Side-chain changes in a minibinder against a Neisseria DUF2513 domain-containing protein

The target, a DUF2513 domain-containing protein from Neisseria, has the sequence MKRGWDLIREILTALEEADGTDVRLMAKDFPDWPSESVSYHLWLLIQSGLIVGRCNHDMPRKGFQCYGVCMTWTGQEFLAAVRSDTAWKKIKTLLKNKAVDLSYESIKSAALEALKSSF

The starting minibinder has the sequence DKIAELRAIVSFLMLLKYEIIHNLRVEPEEYSEKELREKREAKRALEEAIAILRAITARLERERAAREGGN

In silico complex, binder last:
Amino acid sequence: MKRGWDLIREILTALEEADGTDVRLMAKDFPDWPSESVSYHLWLLIQSGLIVGRCNHDMPRKGFQCYGVCMTWTGQEFLAAVRSDTAWKKIKTLLKNKAVDLSYESIKSAALEALKSSF
Amino acid sequence: DKIAELRAIVSFLMLLKYEIIHNLRVEPEEYSEKELREKREAKRALEEAIAILRAITARLERERAAREGGN
């Protein structure tokens, strides 16, 4: 998943550029990436509430296909944050300081540190 | 904008959570029992962090609206 962050930005950027058109973006629109990987990332973005779109199955599997229509408002905020040095650097710093793993304690600590910086 | 930063962090955690959901459902045979346990623990931790951050974000949104006179 960490290697897919560039693809997430490409998909969101492409949907931003296609705003106001009837274009449905799908795997064929990202030829520099494996089709299965694009469909998987489209599914992630749909499930996470960052884009509007559809998939032919509720979960990734063989023959999985998705398309994206547009970003949600949350998706637009996320794209802005990923482009911003301030917010994205804070997130990366928290993960780096916790040895960049998905252990329960590392994630809980990152969330608690985010809480402290909000107060 | 602190609220926008919190929303971006929640979105990032949601992406990580759905990656784990996918890996557990589609490719469970690729992982040892220890790795499966670690992934389930990480998913639970992400769910907790997301819930906490959403609660704080909602409180800050209400406080901002009250200060700005937004109904």
């Amino acid at each position: 998943m960490k290697r897919g962050w560039d693809l997430i930005r490409e998909i969101l950027t492409a949907l931003e550029e296609a705003d106001g058109t009837d274009v449905r973006l799908m795997a064929k629109d990202f030829p520099d990436w494996p089709s299965e990987s694009v469909s998987y990332h489209l599914w992630l973005l749909i499930q996470s509430g960052l884009i509007v779109g559809r998939c032919n199955h509720d979960m990734p599997r063989k023959g999985f296909q998705c398309y994206g229509v547009c970003m949600t408002w949350t998706g637009q905020e996320f794209l802005a944050a990923v482009r911003s040095d301030t917010a994205w650097k804070k997130i990366k710093t928290l993960l780096k300081n916790k040895a960049v793993d998905l252990s329960y304690e590392s994630i809980k600590s990152a969330a608690l540190e985010a809480l402290k910086s909000s107060f | 904008d602190k609220i926008a930063e919190l929303r971006a962090i929640v979105s990032f955690l949601m992406l990580l959570k759905y990656e784990i959901i996918h890996n557990l459902r589609v490719e469970p045979e690729e992982y040892s029992e220890k790795e499966l346990r670690e992934k389930r623990e990480a998913k639970r931790a992400l769910e907790e962090a997301i819930a906490i951050l959403r609660a704080i974000t909602a409180r800050l949104e209400r406080e901002r609206a009250a200060r700005e006179g937004g109904n």

The site is largely helical. The binder's first helix lies across a hydrophobic surface that includes target Trp5, Leu44, Leu50 and Phe78, and runs on toward target Tyr40, Trp43 and Pro60. Its second helix meets target Leu102, Tyr104, Ile107 and Leu115. All structures and binding outcomes described here are computed, and none has been measured. Each mutant is compared with the parent sequence, meaning the best design up to that point.

1. Ser11Tyr + Glu48Met on the binder: predicted binding is far below that of the parent sequence. In the parent, Ser11 of the first helix sits against target Leu50 and Phe78, and Glu48 of the second hydrogen-bonds to target Tyr104. The mutant has no reliable modelled placement. Tyrosine may be too large and methionine cannot keep that bond, but their effects are not separable.

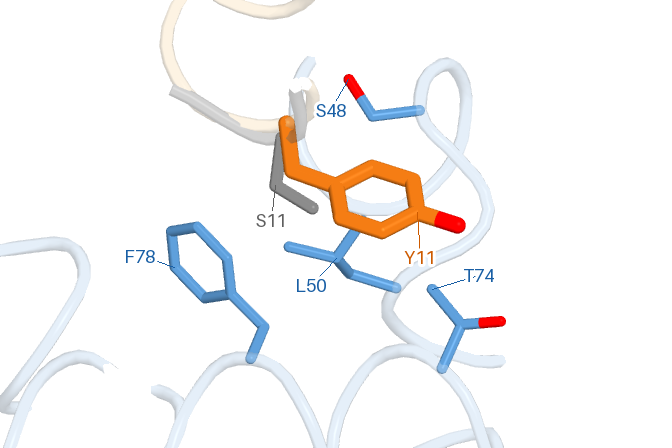
Ser11Tyr beside target Ser48, Leu50, Thr74 and Phe78, with the old side chain gray, the new one orange and target residues blue. The close-ups each come from a single predicted structure, whose polar contacts are dashed; the description keeps to bonds found in a majority of the models.

2. What Phe12Tyr + Arg25Leu does to predicted binding is weaken it. Binder Phe12 lies among target Trp5, Trp88, Ile91 and Leu95, whereas tyrosine keeps only Trp5 and Ile91, and binder Ile56 also leaves target Phe119. Leu25 touches target Met59 as arginine did. A hydroxyl ill suited to a nonpolar pocket is a plausible cause, though untested alone.

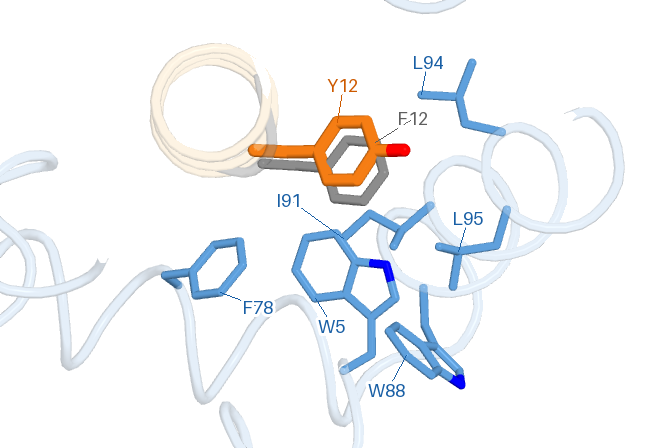
Phe12Tyr among target Trp5, Trp88, Ile91 and Leu95.

3. Under Tyr18Lys, predicted affinity for the target falls sharply. The ring of binder Tyr18 rests against target Trp43 and Gln47, and with lysine the complex cannot be placed with confidence. A flexible, charged chain is probably a poor substitute for a broad aromatic face.

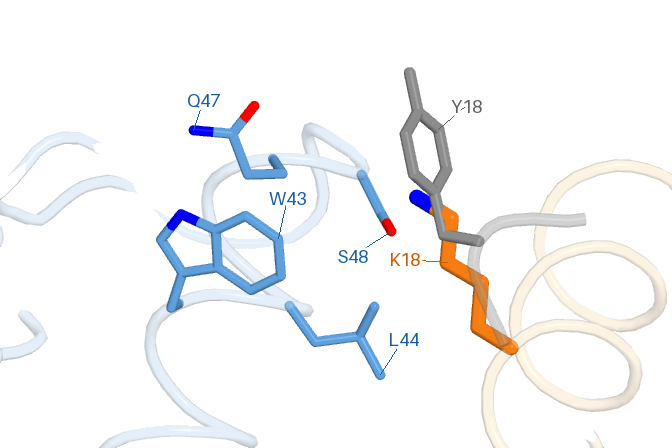
Tyr18Lys beside target Trp43, Leu44, Gln47 and Ser48.

4. The binder is altered by Ala8Gly, and its modelled grip is greatly loosened. Ala8 only grazes target Phe78 and Ala81, yet the mutant has no dependable binding position. So light a contact hardly explains the loss, and the flexibility of glycine may instead unsettle the first helix.

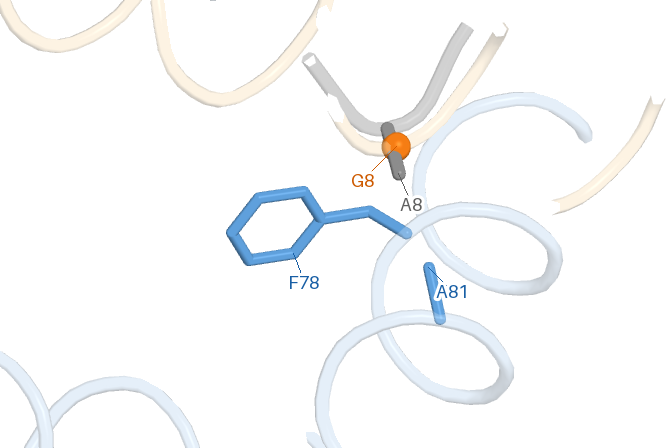
Ala8Gly near target Phe78 and Ala81.

5. Should the binder carry Lys2Arg + Ala45Gly, its affinity is predicted to rise. Lys2 touches target Ser118 and hydrogen-bonds to its backbone, and arginine extends both interactions to target Phe119. Gly45 retains little of alanine's contact with target Tyr104 and Ile107. Elsewhere, target Arg3 gains contact with binder Leu16, and a salt bridge and backbone hydrogen bond with binder Glu19. The added polar anchoring may explain the gain, although neither mutation is isolated. Both are carried forward.

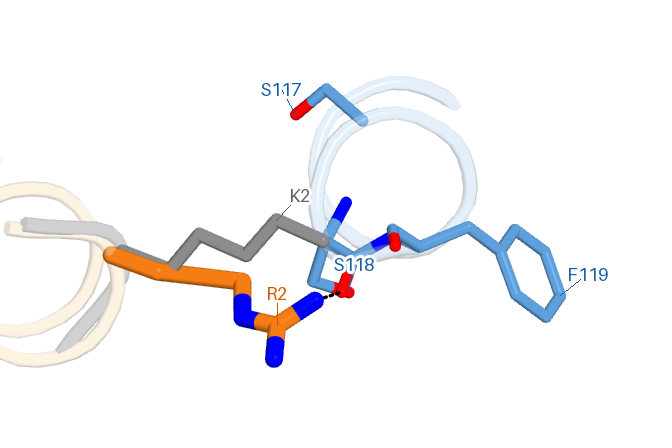
Lys2Arg beside target Ser117, Ser118 and Phe119.

6. The Ser11Val variant is predicted to bind far more weakly than the parent sequence, and no trustworthy complex emerges. Valine might seem suited to target Leu50 and Phe78, but its branched side chain probably needs more room than serine occupies.

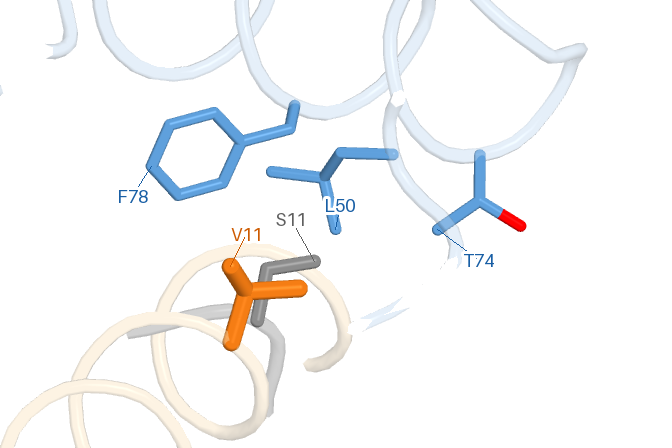
Ser11Val beside target Leu50, Thr74 and Phe78.

7. Asn23Leu on the binder: predicted binding goes down. Asn23, late in the first helix, hydrogen-bonds to the backbone of target Met1. Leucine cannot do so and merely brushes that residue, which suggests that a polar group suits this edge of the site.

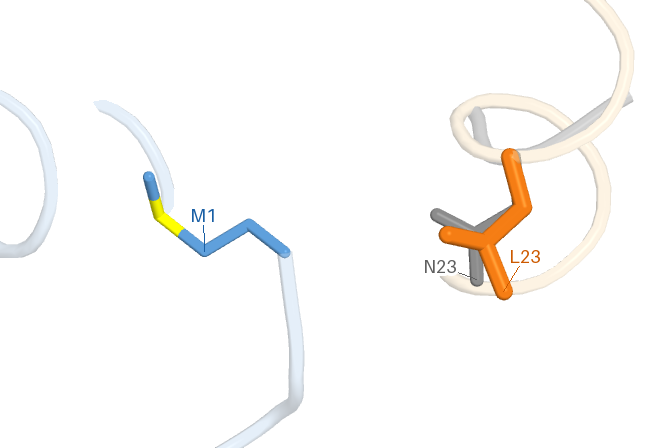
Asn23Leu beside target Met1.

8. Ser11Thr greatly weakens predicted binding and leaves no credible placement on the target. Threonine keeps the hydroxyl and adds only a methyl group. Together with the valine and tyrosine mutants, this points to a tight limit on size against target Leu50 and Phe78.

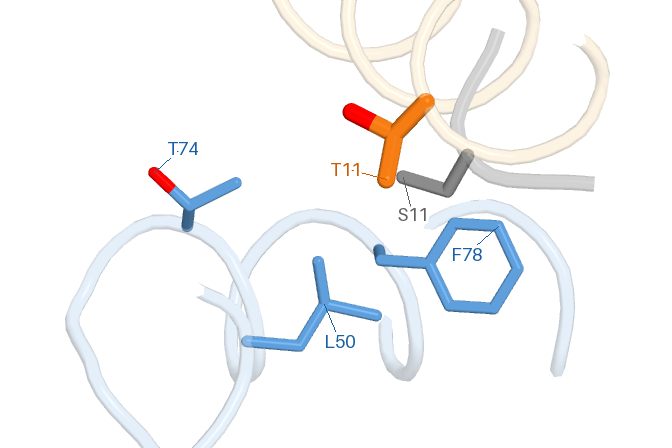
Ser11Thr beside target Leu50, Thr74 and Phe78.

9. Under Tyr18Leu, computed affinity drops steeply, and the binder's position becomes uncertain. Leucine, like lysine, fails to replace the ring against target Trp43 and Gln47, so hydrophobicity alone appears insufficient.

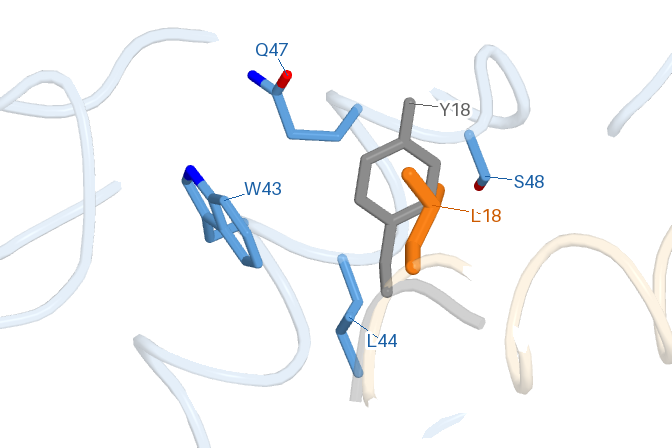
Tyr18Leu beside target Trp43, Leu44, Gln47 and Ser48.

10. The binder is altered by His22Tyr, which tightens its predicted grip. Tyrosine keeps histidine's contacts with target Tyr40, Trp43 and Pro60 and also reaches target Met1. Nearby, binder Tyr18 now meets target Ser48, and binder Val26 meets target Pro60. The larger ring probably fills this aromatic corner more completely, and it joins the parent sequence.

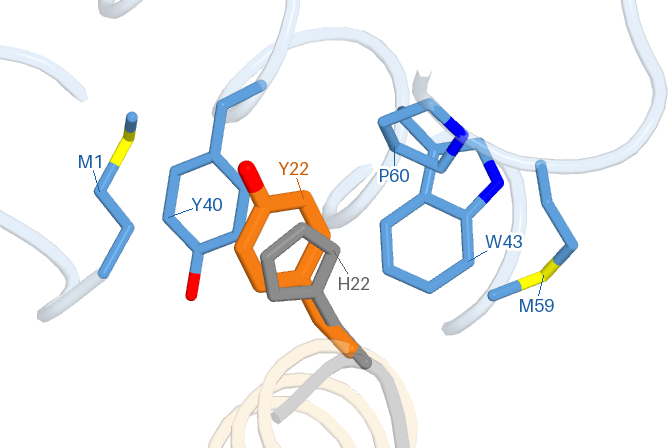
His22Tyr among target Met1, Tyr40, Trp43, Met59 and Pro60.

11. Should the binder carry Tyr18Thr + Ala49Glu, its affinity is expected to fall greatly. Thr18 still touches target Trp43 and Gln47, adds target Leu44 and hydrogen-bonds to target Ser48. Binder Ala49 skims target Ile107 and Ala111, while glutamate skims target Lys108 instead. The binder shifts, losing the links from its Glu5, Phe12 and Leu46 to target Lys90, Leu95 and Ile107, respectively. The missing ring fits the earlier losses at position 18, but the new charge may contribute.

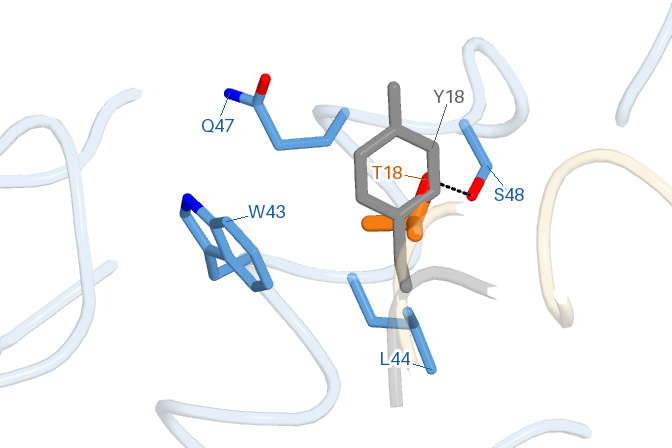
Tyr18Thr beside target Trp43, Leu44, Gln47 and Ser48.

12. Predicted binding of the Asn23Gln + Arg25Glu variant is on par with that of the parent sequence, which is retained. Gln23 gives up the hydrogen bond to target Met1 and lies loosely by target Met1 and Lys2, while Glu25 still touches target Met59. Unless the mutations offset each other, that bond is dispensable, and the cost of Asn23Leu may reflect lost polarity more generally.

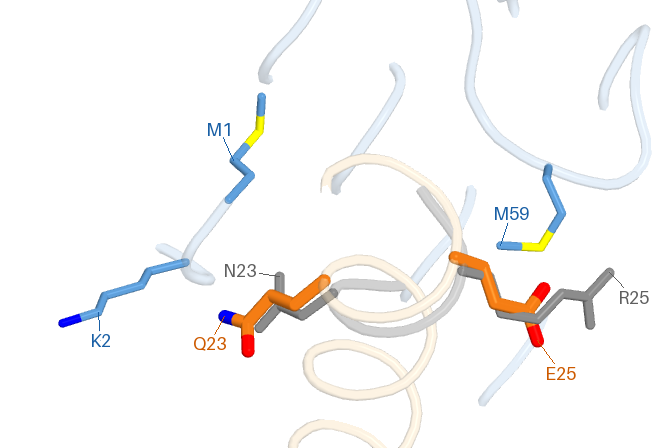
Asn23Gln + Arg25Glu near target Met1, Lys2 and Met59.

13. Leu15Val + Glu19Val on the binder: predicted binding is much lower. Leu15, in the middle of the first helix, contacts target Trp5, Leu44, Ser48, Leu50 and Phe78, and the shorter valine reaches only Trp5. Val19 touches target Leu44 but cannot keep the salt bridge to target Arg3. Binder Leu16 also loses target Arg3, and binder Tyr22 and Asn23 lose target Met1. Either the underfilled pocket or the missing charge could be responsible.

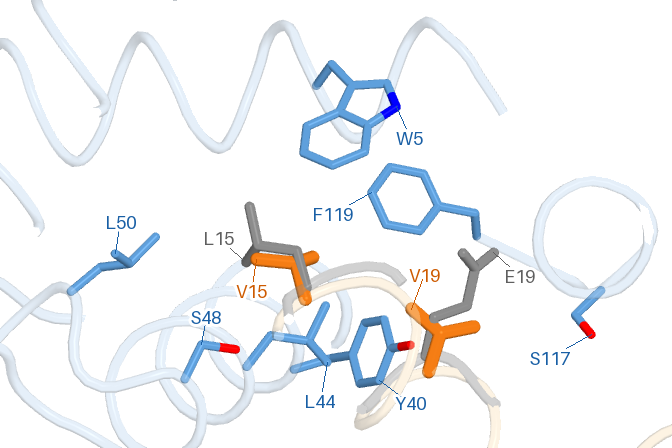
Leu15Val + Glu19Val with target residues including Trp5, Tyr40, Leu44, Ser48 and Leu50.

14. What Leu46Phe does to predicted binding is strengthen it, and the mutation is kept. Leu46 of the second helix touches target Ile107, whereas phenylalanine has no consistent target contact in this model, so local contacts do not explain the gain. The ring may instead adjust how the helices sit. The backbone of binder Leu15 gains a hydrogen bond to target Ser48, and binder Tyr22 and Val26 reach target Phe64 and Arg61, respectively. Binder Glu5 loses its salt bridge to target Lys90, and binder Ile56 leaves target Leu115.

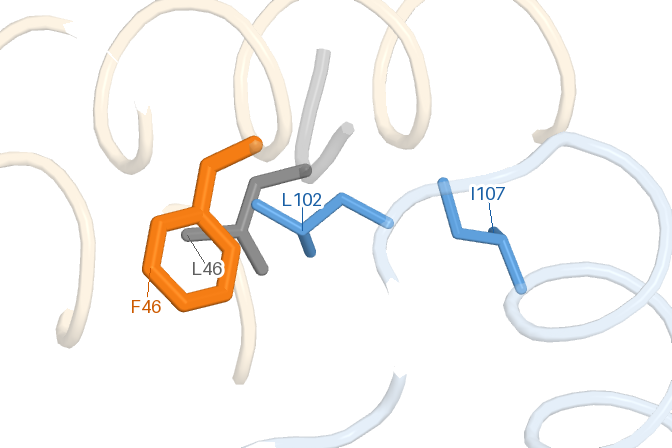
Leu46Phe near target Leu102 and Ile107.

15. Under Leu15Phe + Glu19Asn, predicted affinity goes down severely, and no well-defined complex remains. Phenylalanine may overfill the pocket that leucine occupies between target Trp5, Leu50 and Phe78, and neutral asparagine cannot form a salt bridge with target Arg3. These binder positions again change together, so their shares are unknown.

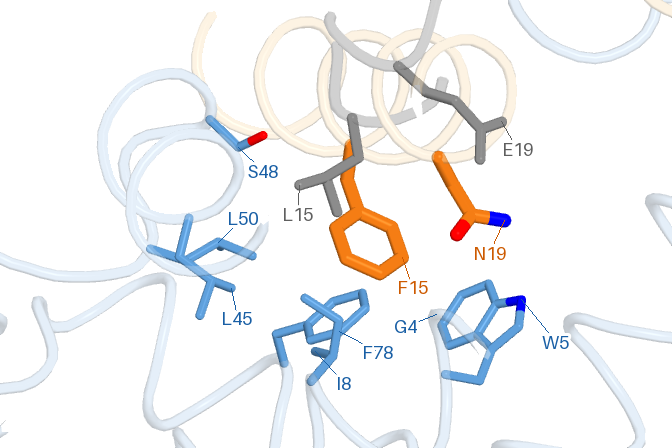
Leu15Phe + Glu19Asn with target residues including Trp5, Ile8, Leu45, Leu50 and Phe78.

16. The binder is altered by Tyr18Phe + Glu27Val, and its predicted grip is loosened. Phe18 holds target Trp43 and Gln47 but loses target Ser48. In the binder's loop, Val27 gives up glutamate's hydrogen bond to the backbone of target Met1. The contacts of binder Tyr22 and Val26 with target Phe64 and Arg61 also disappear. The loss is milder than with nonaromatic residues at 18, suggesting that the ring matters most, while the value of its hydroxyl remains unresolved.

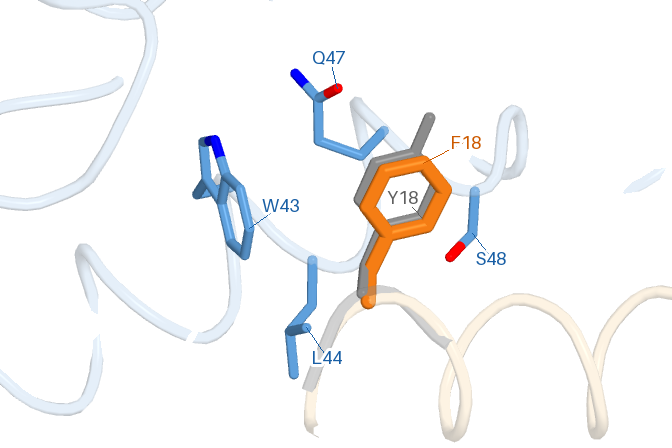
Tyr18Phe beside target Trp43, Leu44, Gln47 and Ser48.

17. Should the binder carry Phe12Val + Leu13Phe, its computed affinity will rise. Val12 keeps target Trp5 and Leu95, gives up target Trp88 and Ile91, and gains target Phe78. Phe13 reaches target Leu95, where leucine had no stable contact. Binder Glu48 and Ile56 also engage target Lys108 and Leu115, respectively. Moving bulk along the helix may fit this nonpolar surface better, and position 12 evidently need not be aromatic in this pairing. Both mutations enter the parent sequence.

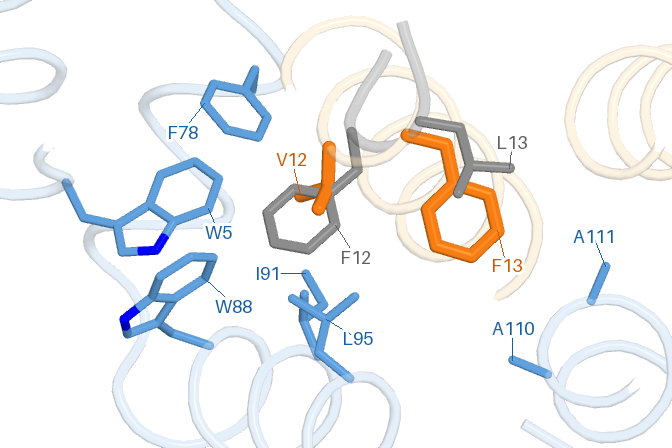
Phe12Val + Leu13Phe among target Trp5, Phe78, Trp88, Ile91 and Leu95.

18. The Arg25Glu + Gly45Ala variant is predicted to bind about as well as the parent sequence, which stays unchanged. Ala45 restores closer contact with target Tyr104 and Ile107, while Glu25 keeps target Met59 but loses target Pro60. Binder Phe13 gains target Ala110, and binder Glu48 moves from target Lys108 to Tyr104. Binder Glu19 loses a hydrogen bond to target Tyr40, and binder Ile21 leaves target Trp43. These exchanges appear to balance, giving no sign that glycine is required at 45.

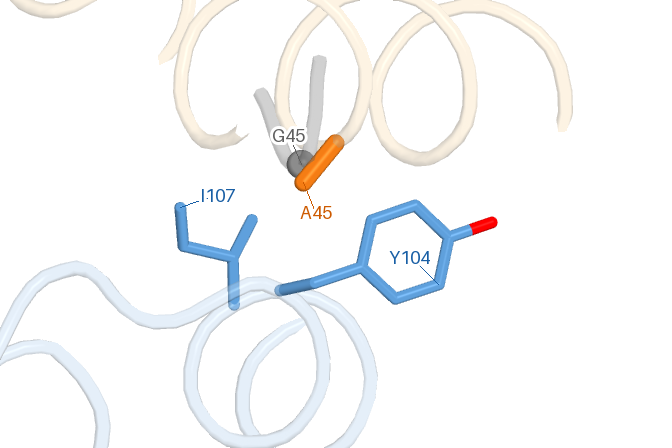
Gly45Ala beside target Tyr104 and Ile107.

The best design overall is mutant 17, which carries Lys2Arg + Phe12Val + Leu13Phe + His22Tyr + Ala45Gly + Leu46Phe. It is predicted to bind far better than the starting design, with a confidently modelled interface in which binder Phe46 does touch target Leu102 and Ile107. Its sequence is DRIAELRAIVSVFMLLKYEIIYNLRVEPEEYSEKELREKREAKRGFEEAIAILRAITARLERERAAREGGN

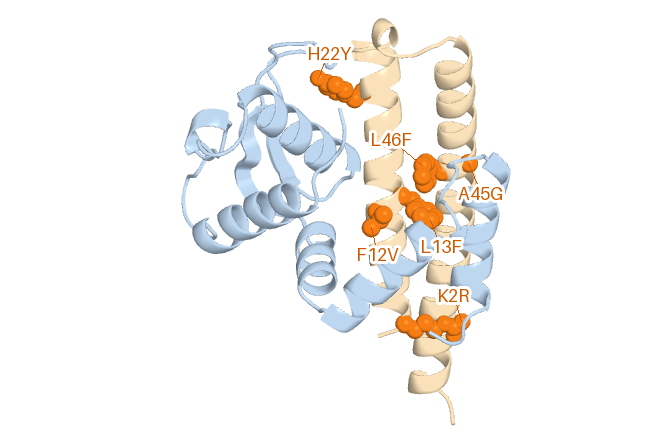
The whole final complex, with the target pale blue, the binder pale orange and side chains that differ from the start as orange spheres.

The predictions favor a binder whose first helix carries the interface. They favor alanine at 8 and the small serine at 11, both near target Phe78, and tyrosines at 18 and 22 around target Trp43. On the evidence of paired mutations, they also favor leucine at 15 in the pocket by target Trp5 and Leu50, glutamate at 19 opposite target Arg3, valine at 12 with phenylalanine at 13 against target Leu95, and arginine at 2 near the target's C-terminus. In the second helix, phenylalanine is preferred to leucine at 46, while 45 appears to accept glycine or alanine. Position 23 seems best kept polar, and 25 appears to tolerate either charge. The changes to avoid, by these predictions, are glycine at 8, added bulk at 11, loss of the ring at 18 and, less certainly, tyrosine at 12 or resizing 15 while removing the charge at 19.